# Side-chain substitutions in a minibinder for a PRC-barrel-like protein

How can a small protein grip a surface that is both greasy and acidic? This site on a PRC-barrel-like protein from Propionibacterium mixes hydrophobic side chains, carboxylates and exposed strand backbone. A binder must cover nonpolar patches while leaving polar groups a partner or access to water.

Target sequence: MSEHGDHGGRDEGTAPGKALAGARVMDESGVLIGRALGFWQDEDTGVLTFVGVRDGVLGSRRHLIPLAAAEIGYERIDVPYSRSQVMASPAFEAGRAVLDEDEAAVCVHYGLTSPTPWLE

Starting 72-residue binder: QDRLKIELEFDPENIELIFILFEVRRNGYRKGALKKAIKKLRELAKKTDDPFFKKRVKNAIKYLEKLERKRR

In silico complex, binder last:
Amino acid sequence: MSEHGDHGGRDEGTAPGKALAGARVMDESGVLIGRALGFWQDEDTGVLTFVGVRDGVLGSRRHLIPLAAAEIGYERIDVPYSRSQVMASPAFEAGRAVLDEDEAAVCVHYGLTSPTPWLE
Amino acid sequence: QDRLKIELEFDPENIELIFILFEVRRNGYRKGALKKAIKKLRELAKKTDDPFFKKRVKNAIKYLEKLERKRR
């Protein structure tokens, strides 16, 4: 095990790649929603689809925020949703794969057909 | 078909993949940024001995190559 982990408050000044694994997720008005607890990848397309933030202060579940319209910085991710909208979205247990029904529920909540960014 | 989204563990290979994908996105998927990201992903796919990670990286390469062709 190793390494270097990372983060958790002792990692300030670490390389930018490690900073993404704890980036601050900011809502449409610049209000902190939470820290990035995980990123999800679509196995077929290889793209990143969601970032997770904690449900509440002590919850073990997380809300999945679609990355389709996110702005990605080095230590912050800005999403075009309000904090209250995110906190009203479905929450899921940590560490589990997202099923089609789960993805559909999140996409319906945000008015999306897919969490995957399609860039044209 | 593969309808699952997989949570990436924060190991060095996944962190590098996330960084590359977000870097090209942060640069607006401009042609130069796409070429750089594809090159870095090819190097990453050659370095790894994890076949599942390699497959995911190759899928990302195909997606970025598709975008690059459309940016002409």

All structures and outcomes here come from a structural model, so they are plausible predictions that no experiment has checked. Each mutant is built on and compared with the baseline, the best design so far.

## L8I

What does L8I do to the binder's first strand? The mutant ranks lower. Leu8 makes a backbone hydrogen bond with target Phe39 and rests against Gln41, whereas Ile8 only grazes target Gly38. Branching nearer the backbone may disturb the strand pairing.

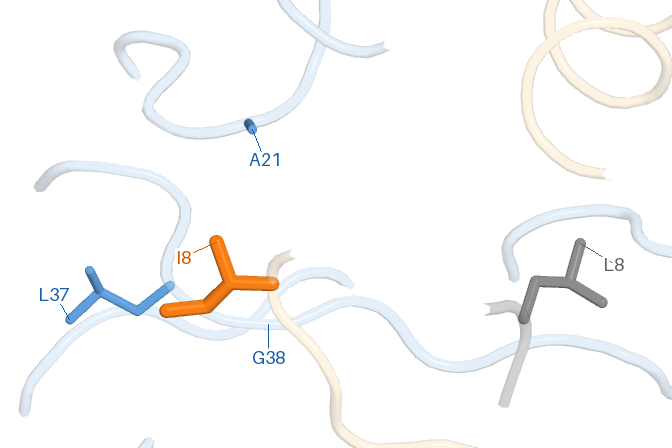
L8I near target Ala21, Leu37 and Gly38, old binder overlaid on the new pose, with the old side chain gray, the new orange and target residues blue. In every panel, a dashed line is a polar contact in that particular model; the text follows the consensus of the predictions, so the two can differ.

## E7F and A60H

How do the bulkier E7F and A60H fare together? The mutant ranks far lower, and the model cannot place it reliably. In the baseline, strand residue Glu7 lies against target Trp40 and pairs with Arg62, while helical Ala60 sits against target Gly46. Lost charge pairing or crowding could be responsible.

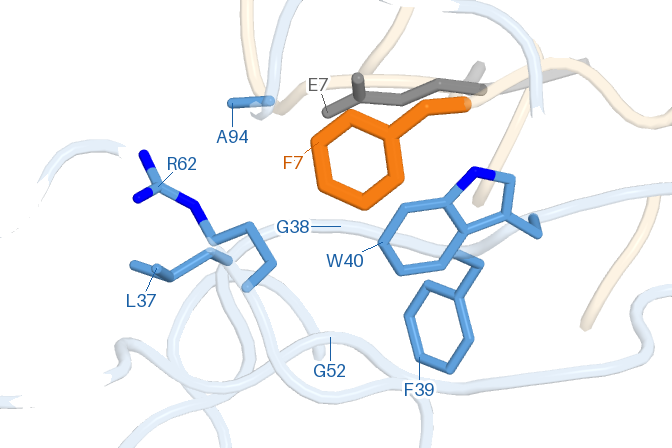
E7F with target Phe39, Trp40 and Arg62.

## F22Y and Y63P

What follows from F22Y in the first helix and Y63P in the third? The modelled interface deteriorates. Phe22 nestles among target Leu20, Phe39, Leu48, Leu67 and Ile72; Tyr22 keeps only Ile72, hydrogen bonding to its backbone. Pro63 loses tyrosine's contact with target Val47 and may distort its helix, so either substitution could be costly.

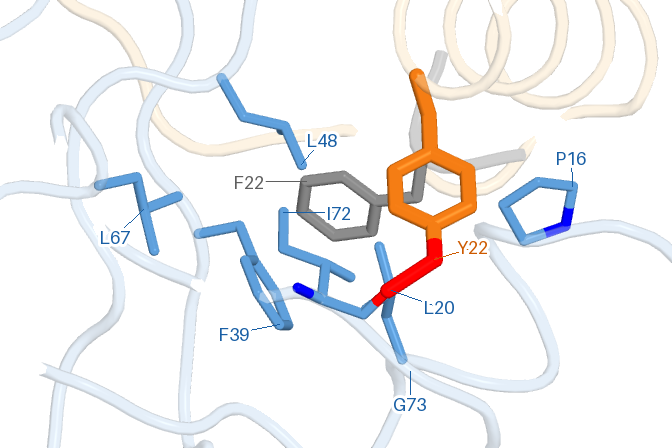
F22Y with target Leu20, Phe39, Leu48, Leu67 and Ile72.

## L17G and F22L

Can the first helix accommodate L17G and F22L? The pair is expected to hurt badly. Leu22 stays in the hydrophobic pocket but no longer reaches target Leu67. Leu17 only brushes target Gln41, and Gly17 has no lasting contact. An underfilled pocket and a helix loosened by glycine are both plausible causes.

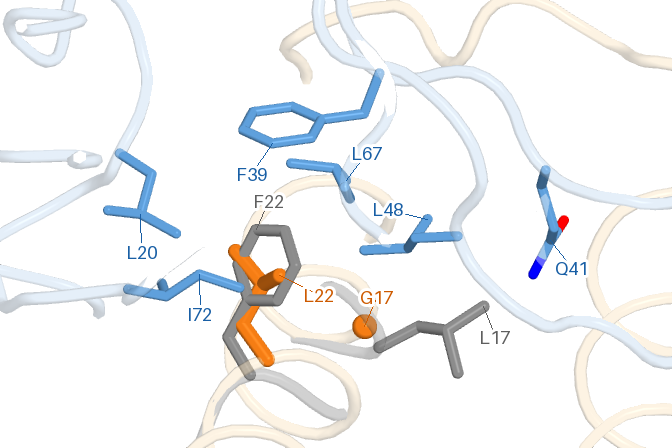
F22L and L17G with target Phe39, Gln41, Leu48 and Leu67.

## R3H and F19G

What happens with R3H in the N-terminal loop and F19G in the first helix? The ranking is about the same, and the baseline stays. Arg3 hardly meets the target, whereas His3 lies against target Asp42 and Asp44, hydrogen bonding to the latter. Gly19 gives up most of phenylalanine's contact with target Pro16 and Gly17. Gain and loss may cancel.

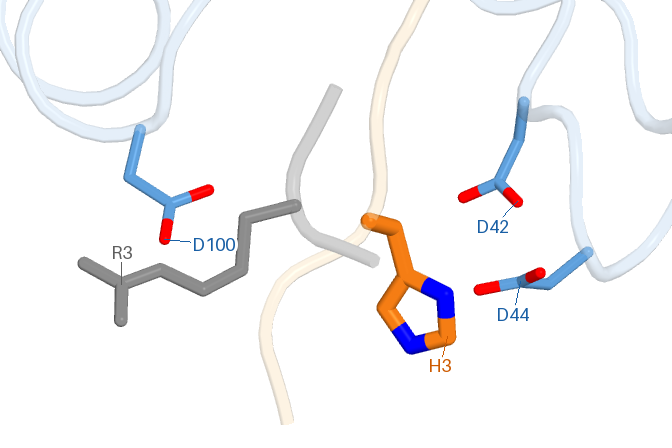
R3H with target Asp42, Asp44 and Asp100.

## L8N

How does the polar substitution L8N affect the strand? The modelled interface deteriorates sharply. Asn8 loses the backbone bond to target Phe39 and the contact with Gln41, merely skimming Ala21 and Ala36 through Gly38. Binder Lys5 also leaves target Asp42 and Thr49. Like isoleucine, asparagine seems unable to hold the strand in place.

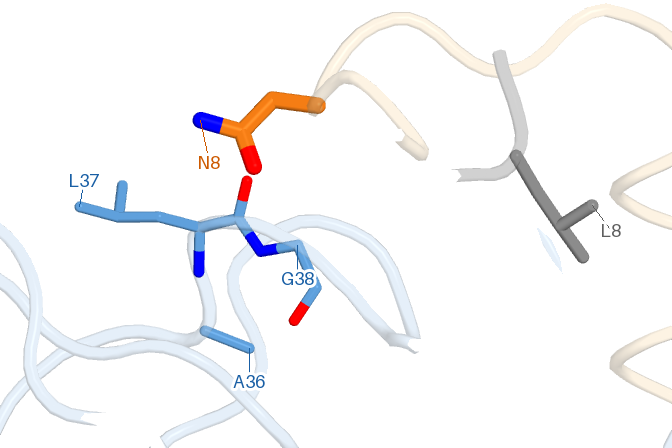
L8N, old binder overlaid on the new pose, with target Ala36, Leu37 and Gly38.

## K5F

What comes of trading charge for a ring with K5F? The mutant ranks far higher and becomes the baseline. Strand residue Lys5 forms salt bridges with target Asp42 and Glu103. Phe5 gives these up and lies against target Asp42, Thr49, Val98 and Glu103, keeping the backbone bond to Val98. Burying a ring against the carbon portions of these residues probably outweighs ion pairs that compete with water.

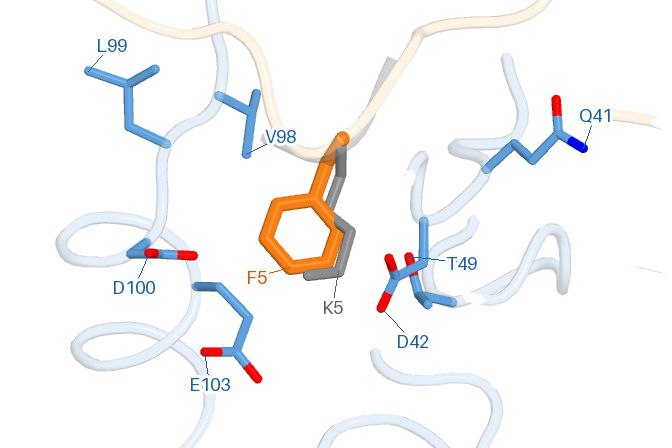
K5F with target Asp42, Thr49, Val98 and Glu103.

## E7S

What does shortening a strand side chain through E7S do? It is expected to hurt greatly. Glu7 lies along target Trp40 and forms a salt bridge with Arg62, while Ser7 holds no persistent contact. Glutamate's length and charge may both matter.

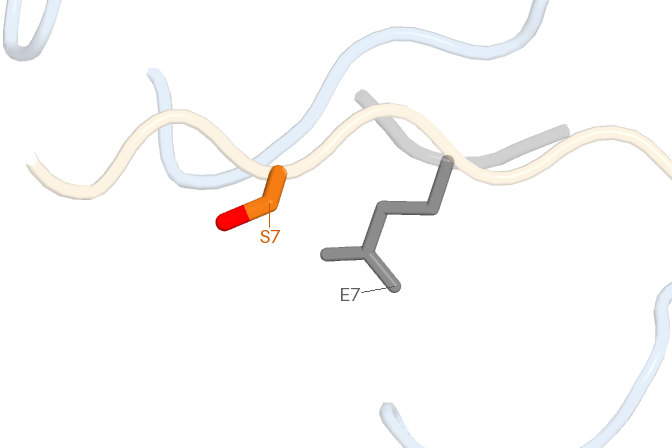
E7S, old binder overlaid on the new pose, with no target residue near enough to draw.

## N59D

How does N59D, amide to carboxylate, play out in the third helix? The mutant ranks much lower. Asn59 hydrogen bonds to the backbone of target Glu43 and touches Asp44. Asp59 barely meets this loop, and binder Arg56 loses its hydrogen bond to target Gln41. Aspartate lacks the amide donor and is probably repelled by the acidic loop.

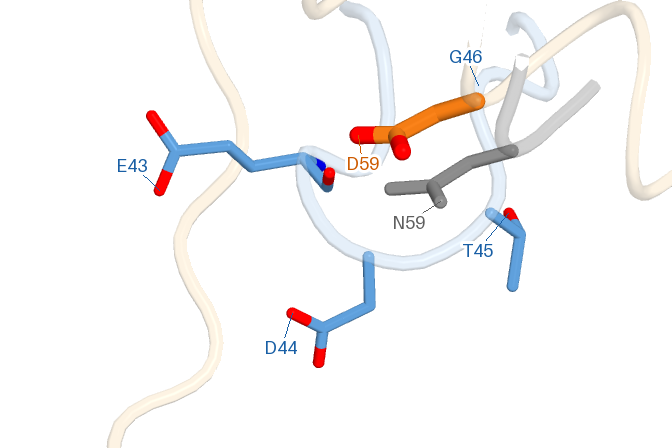
N59D with target Glu43, Asp44, Thr45 and Gly46.

## F5Y

What difference does the hydroxyl of F5Y make? The modelled interface deteriorates. Tyr5 retains the contacts of Phe5 and adds target Trp40 and Phe50, so contacts alone do not explain the result. The hydroxyl may be costly to bury.

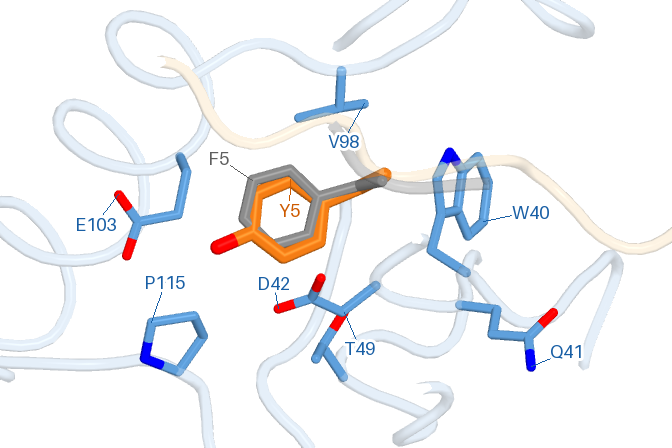
F5Y with target Trp40, Asp42, Thr49, Val98 and Glu103.

## F19A

How does the first helix respond to F19A? This mutant ranks lower. Phe19 covers target Pro16, while Ala19 just brushes Gly17. The ring seems useful, and His3 may have masked its loss in the earlier glycine mutant.

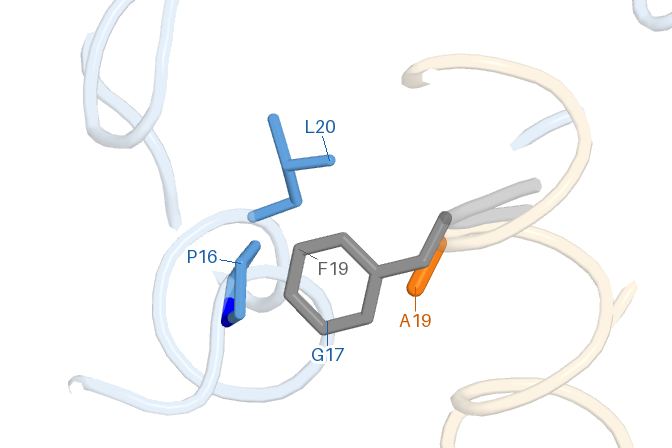
F19A with target Pro16, Gly17 and Leu20.

## I6R

What does a positive charge in the strand, I6R, bring? The substitution is expected to hurt. Arg6 keeps isoleucine's backbone bond with target Gln41 and adds a salt bridge to Glu43, which leaves the decline unexplained. An exposed ion pair may be worth less than isoleucine's preference for strands.

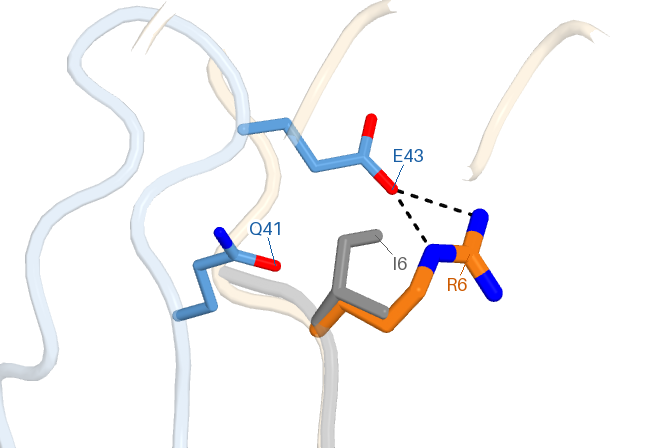
I6R with target Gln41 and Glu43.

## F5M and E7V

Where do F5M and E7V leave the design? It ranks below the baseline. Met5 preserves the ring's contacts and also reaches target Trp40 and Phe50. Val7 touches target Trp40 and Gly95 but cannot pair with Arg62. That loss fits the other position 7 mutants, though methionine may contribute.

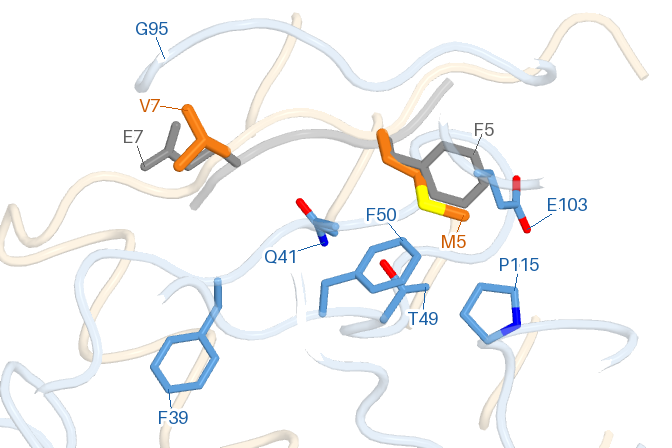
F5M and E7V with target Thr49, Phe50, Gly95 and Glu103.

## F5V and I15L

What results from F5V in the strand and I15L in the first helix? The modelled interface deteriorates. Val5 touches target Trp40, Phe50 and Val98 but loses Asp42, Thr49 and Glu103. Leu15 meets target Gly17 just as Ile15 does. Valine's shorter reach is the likelier cause, though it is not isolated.

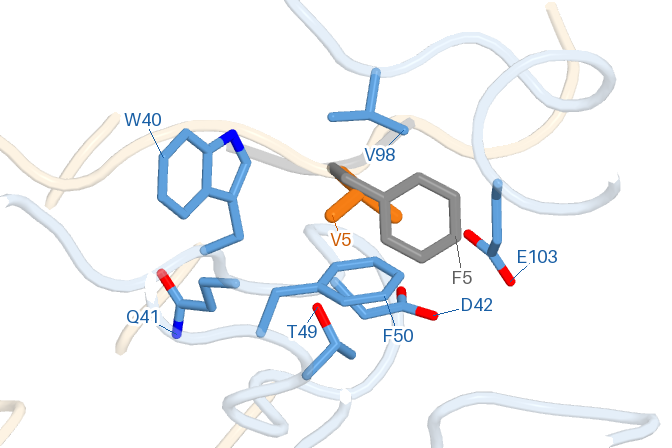
F5V with target Trp40, Thr49, Phe50 and Val98.

## F5Y and F22M

How does F5Y behave alongside F22M? The mutant ranks far lower. Tyr5 again keeps the ring contacts and adds target Trp40, while Met22, like leucine, misses target Leu67. The decline exceeds that of F5Y alone, suggesting that methionine fills the pocket less well than phenylalanine.

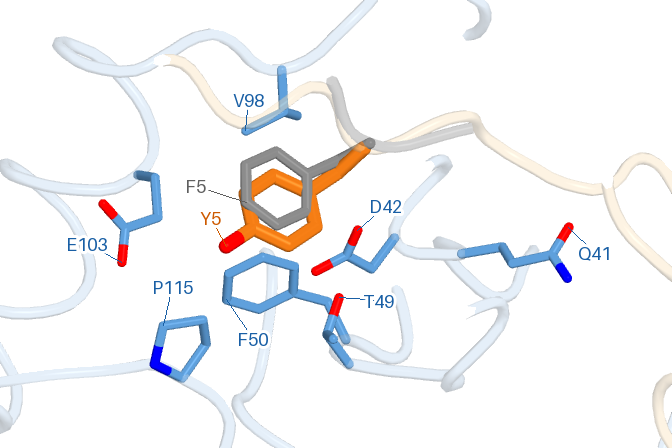
F5Y with target Asp42, Thr49, Val98 and Glu103.

## F22K

What does F22K do on its own? It is expected to hurt severely, and no trustworthy bound arrangement emerges. Phe22 is surrounded by target Leu20, Phe39, Leu48, Leu67 and Ile72, none of which could offset a buried lysine charge.

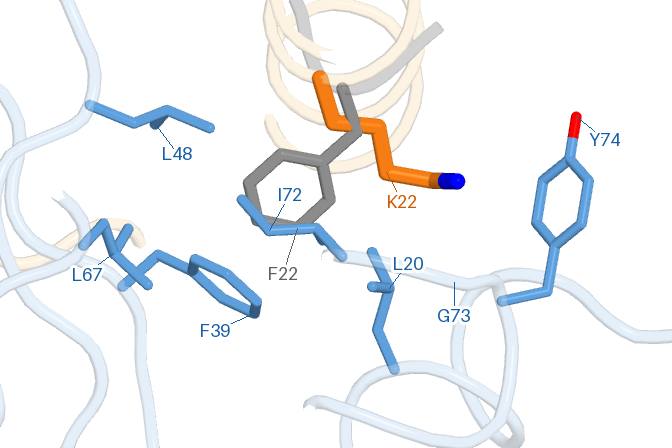
F22K with target Leu20, Phe39, Leu48, Leu67 and Ile72.

## R25Y

What is the effect of R25Y in the first helix? The ranking hardly moves, so the baseline keeps arginine. Arg25 hydrogen bonds to the backbone of target Leu67 and Ala70. Tyr25 gives up these bonds, stays against target Ile72 and adds Pro117 and Trp118, apparently an even exchange.

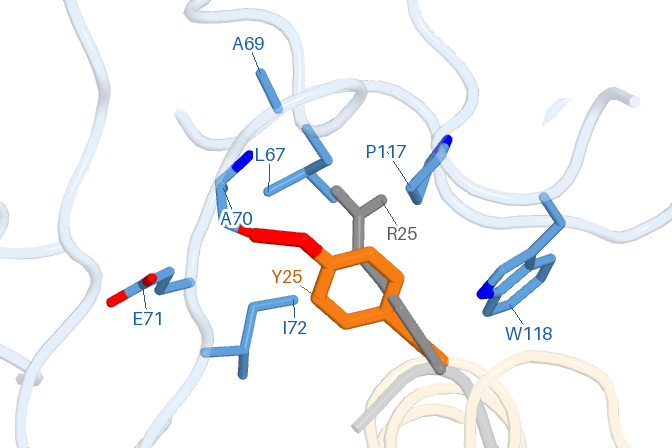
R25Y with target Leu67, Ala70, Ile72, Pro117 and Trp118.

## Q1S and D2I

How do Q1S and D2I alter the N-terminus? The modelled interface improves, and both are carried forward. Gln1 and Asp2 scarcely touch target Leu99. Ile2 now rests on it, while Ser1 only grazes target Asp100. Nonpolar contact and removal of a charge near Asp100 may help, though neither substitution is tested alone. Binder Arg3 gains a salt bridge with target Asp42, but so it does in several lower-ranking mutants.

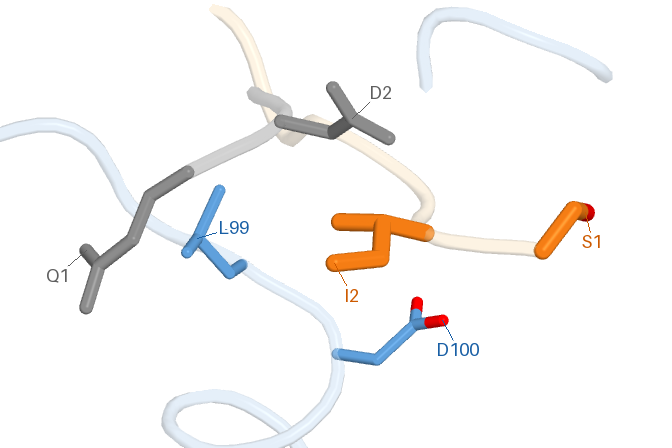
D2I and Q1S, old binder overlaid on the new pose, with target Leu99 and Asp100.

## The resulting design

The best design carries Q1S, D2I and K5F. It ranks far above the start, with a confidently predicted interface.

Final sequence: SIRLFIELEFDPENIELIFILFEVRRNGYRKGALKKAIKKLRELAKKTDDPFFKKRVKNAIKYLEKLERKRR

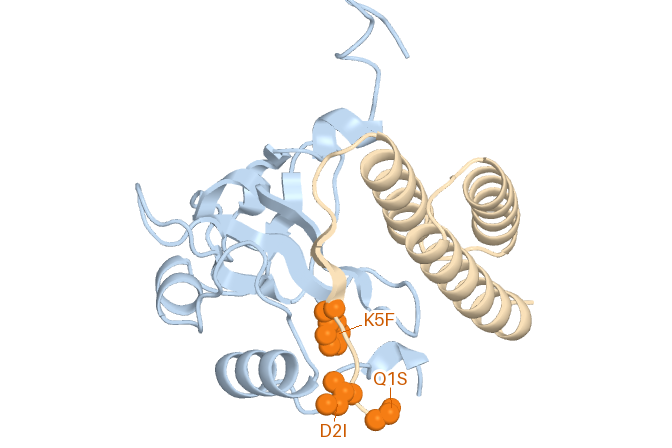
The final complex, target pale blue and binder pale orange, with side chains that differ from the start as orange spheres.

## What this target wants

The predictions favor a binder strand whose positions 5, 6 and 8 make backbone bonds with target Val98, Gln41 and Phe39. Among the side chains tried, they prefer phenylalanine at 5, isoleucine at 6, glutamate at 7 facing target Arg62, and leucine at 8.

On the binder's helices, they favor Phe22 in the hydrophobic pocket, Phe19 over target Pro16, and the neutral donor Asn59 beside the acidic loop. Position 25 accepts arginine or tyrosine, and a nonpolar residue at 2 appears to suit target Leu99.

The model argues against charge in the pocket, a carboxylate at 59, a ring hydroxyl at 5 and loss of the acid at 7. Extra contacts or salt bridges do not by themselves raise the predicted ranking.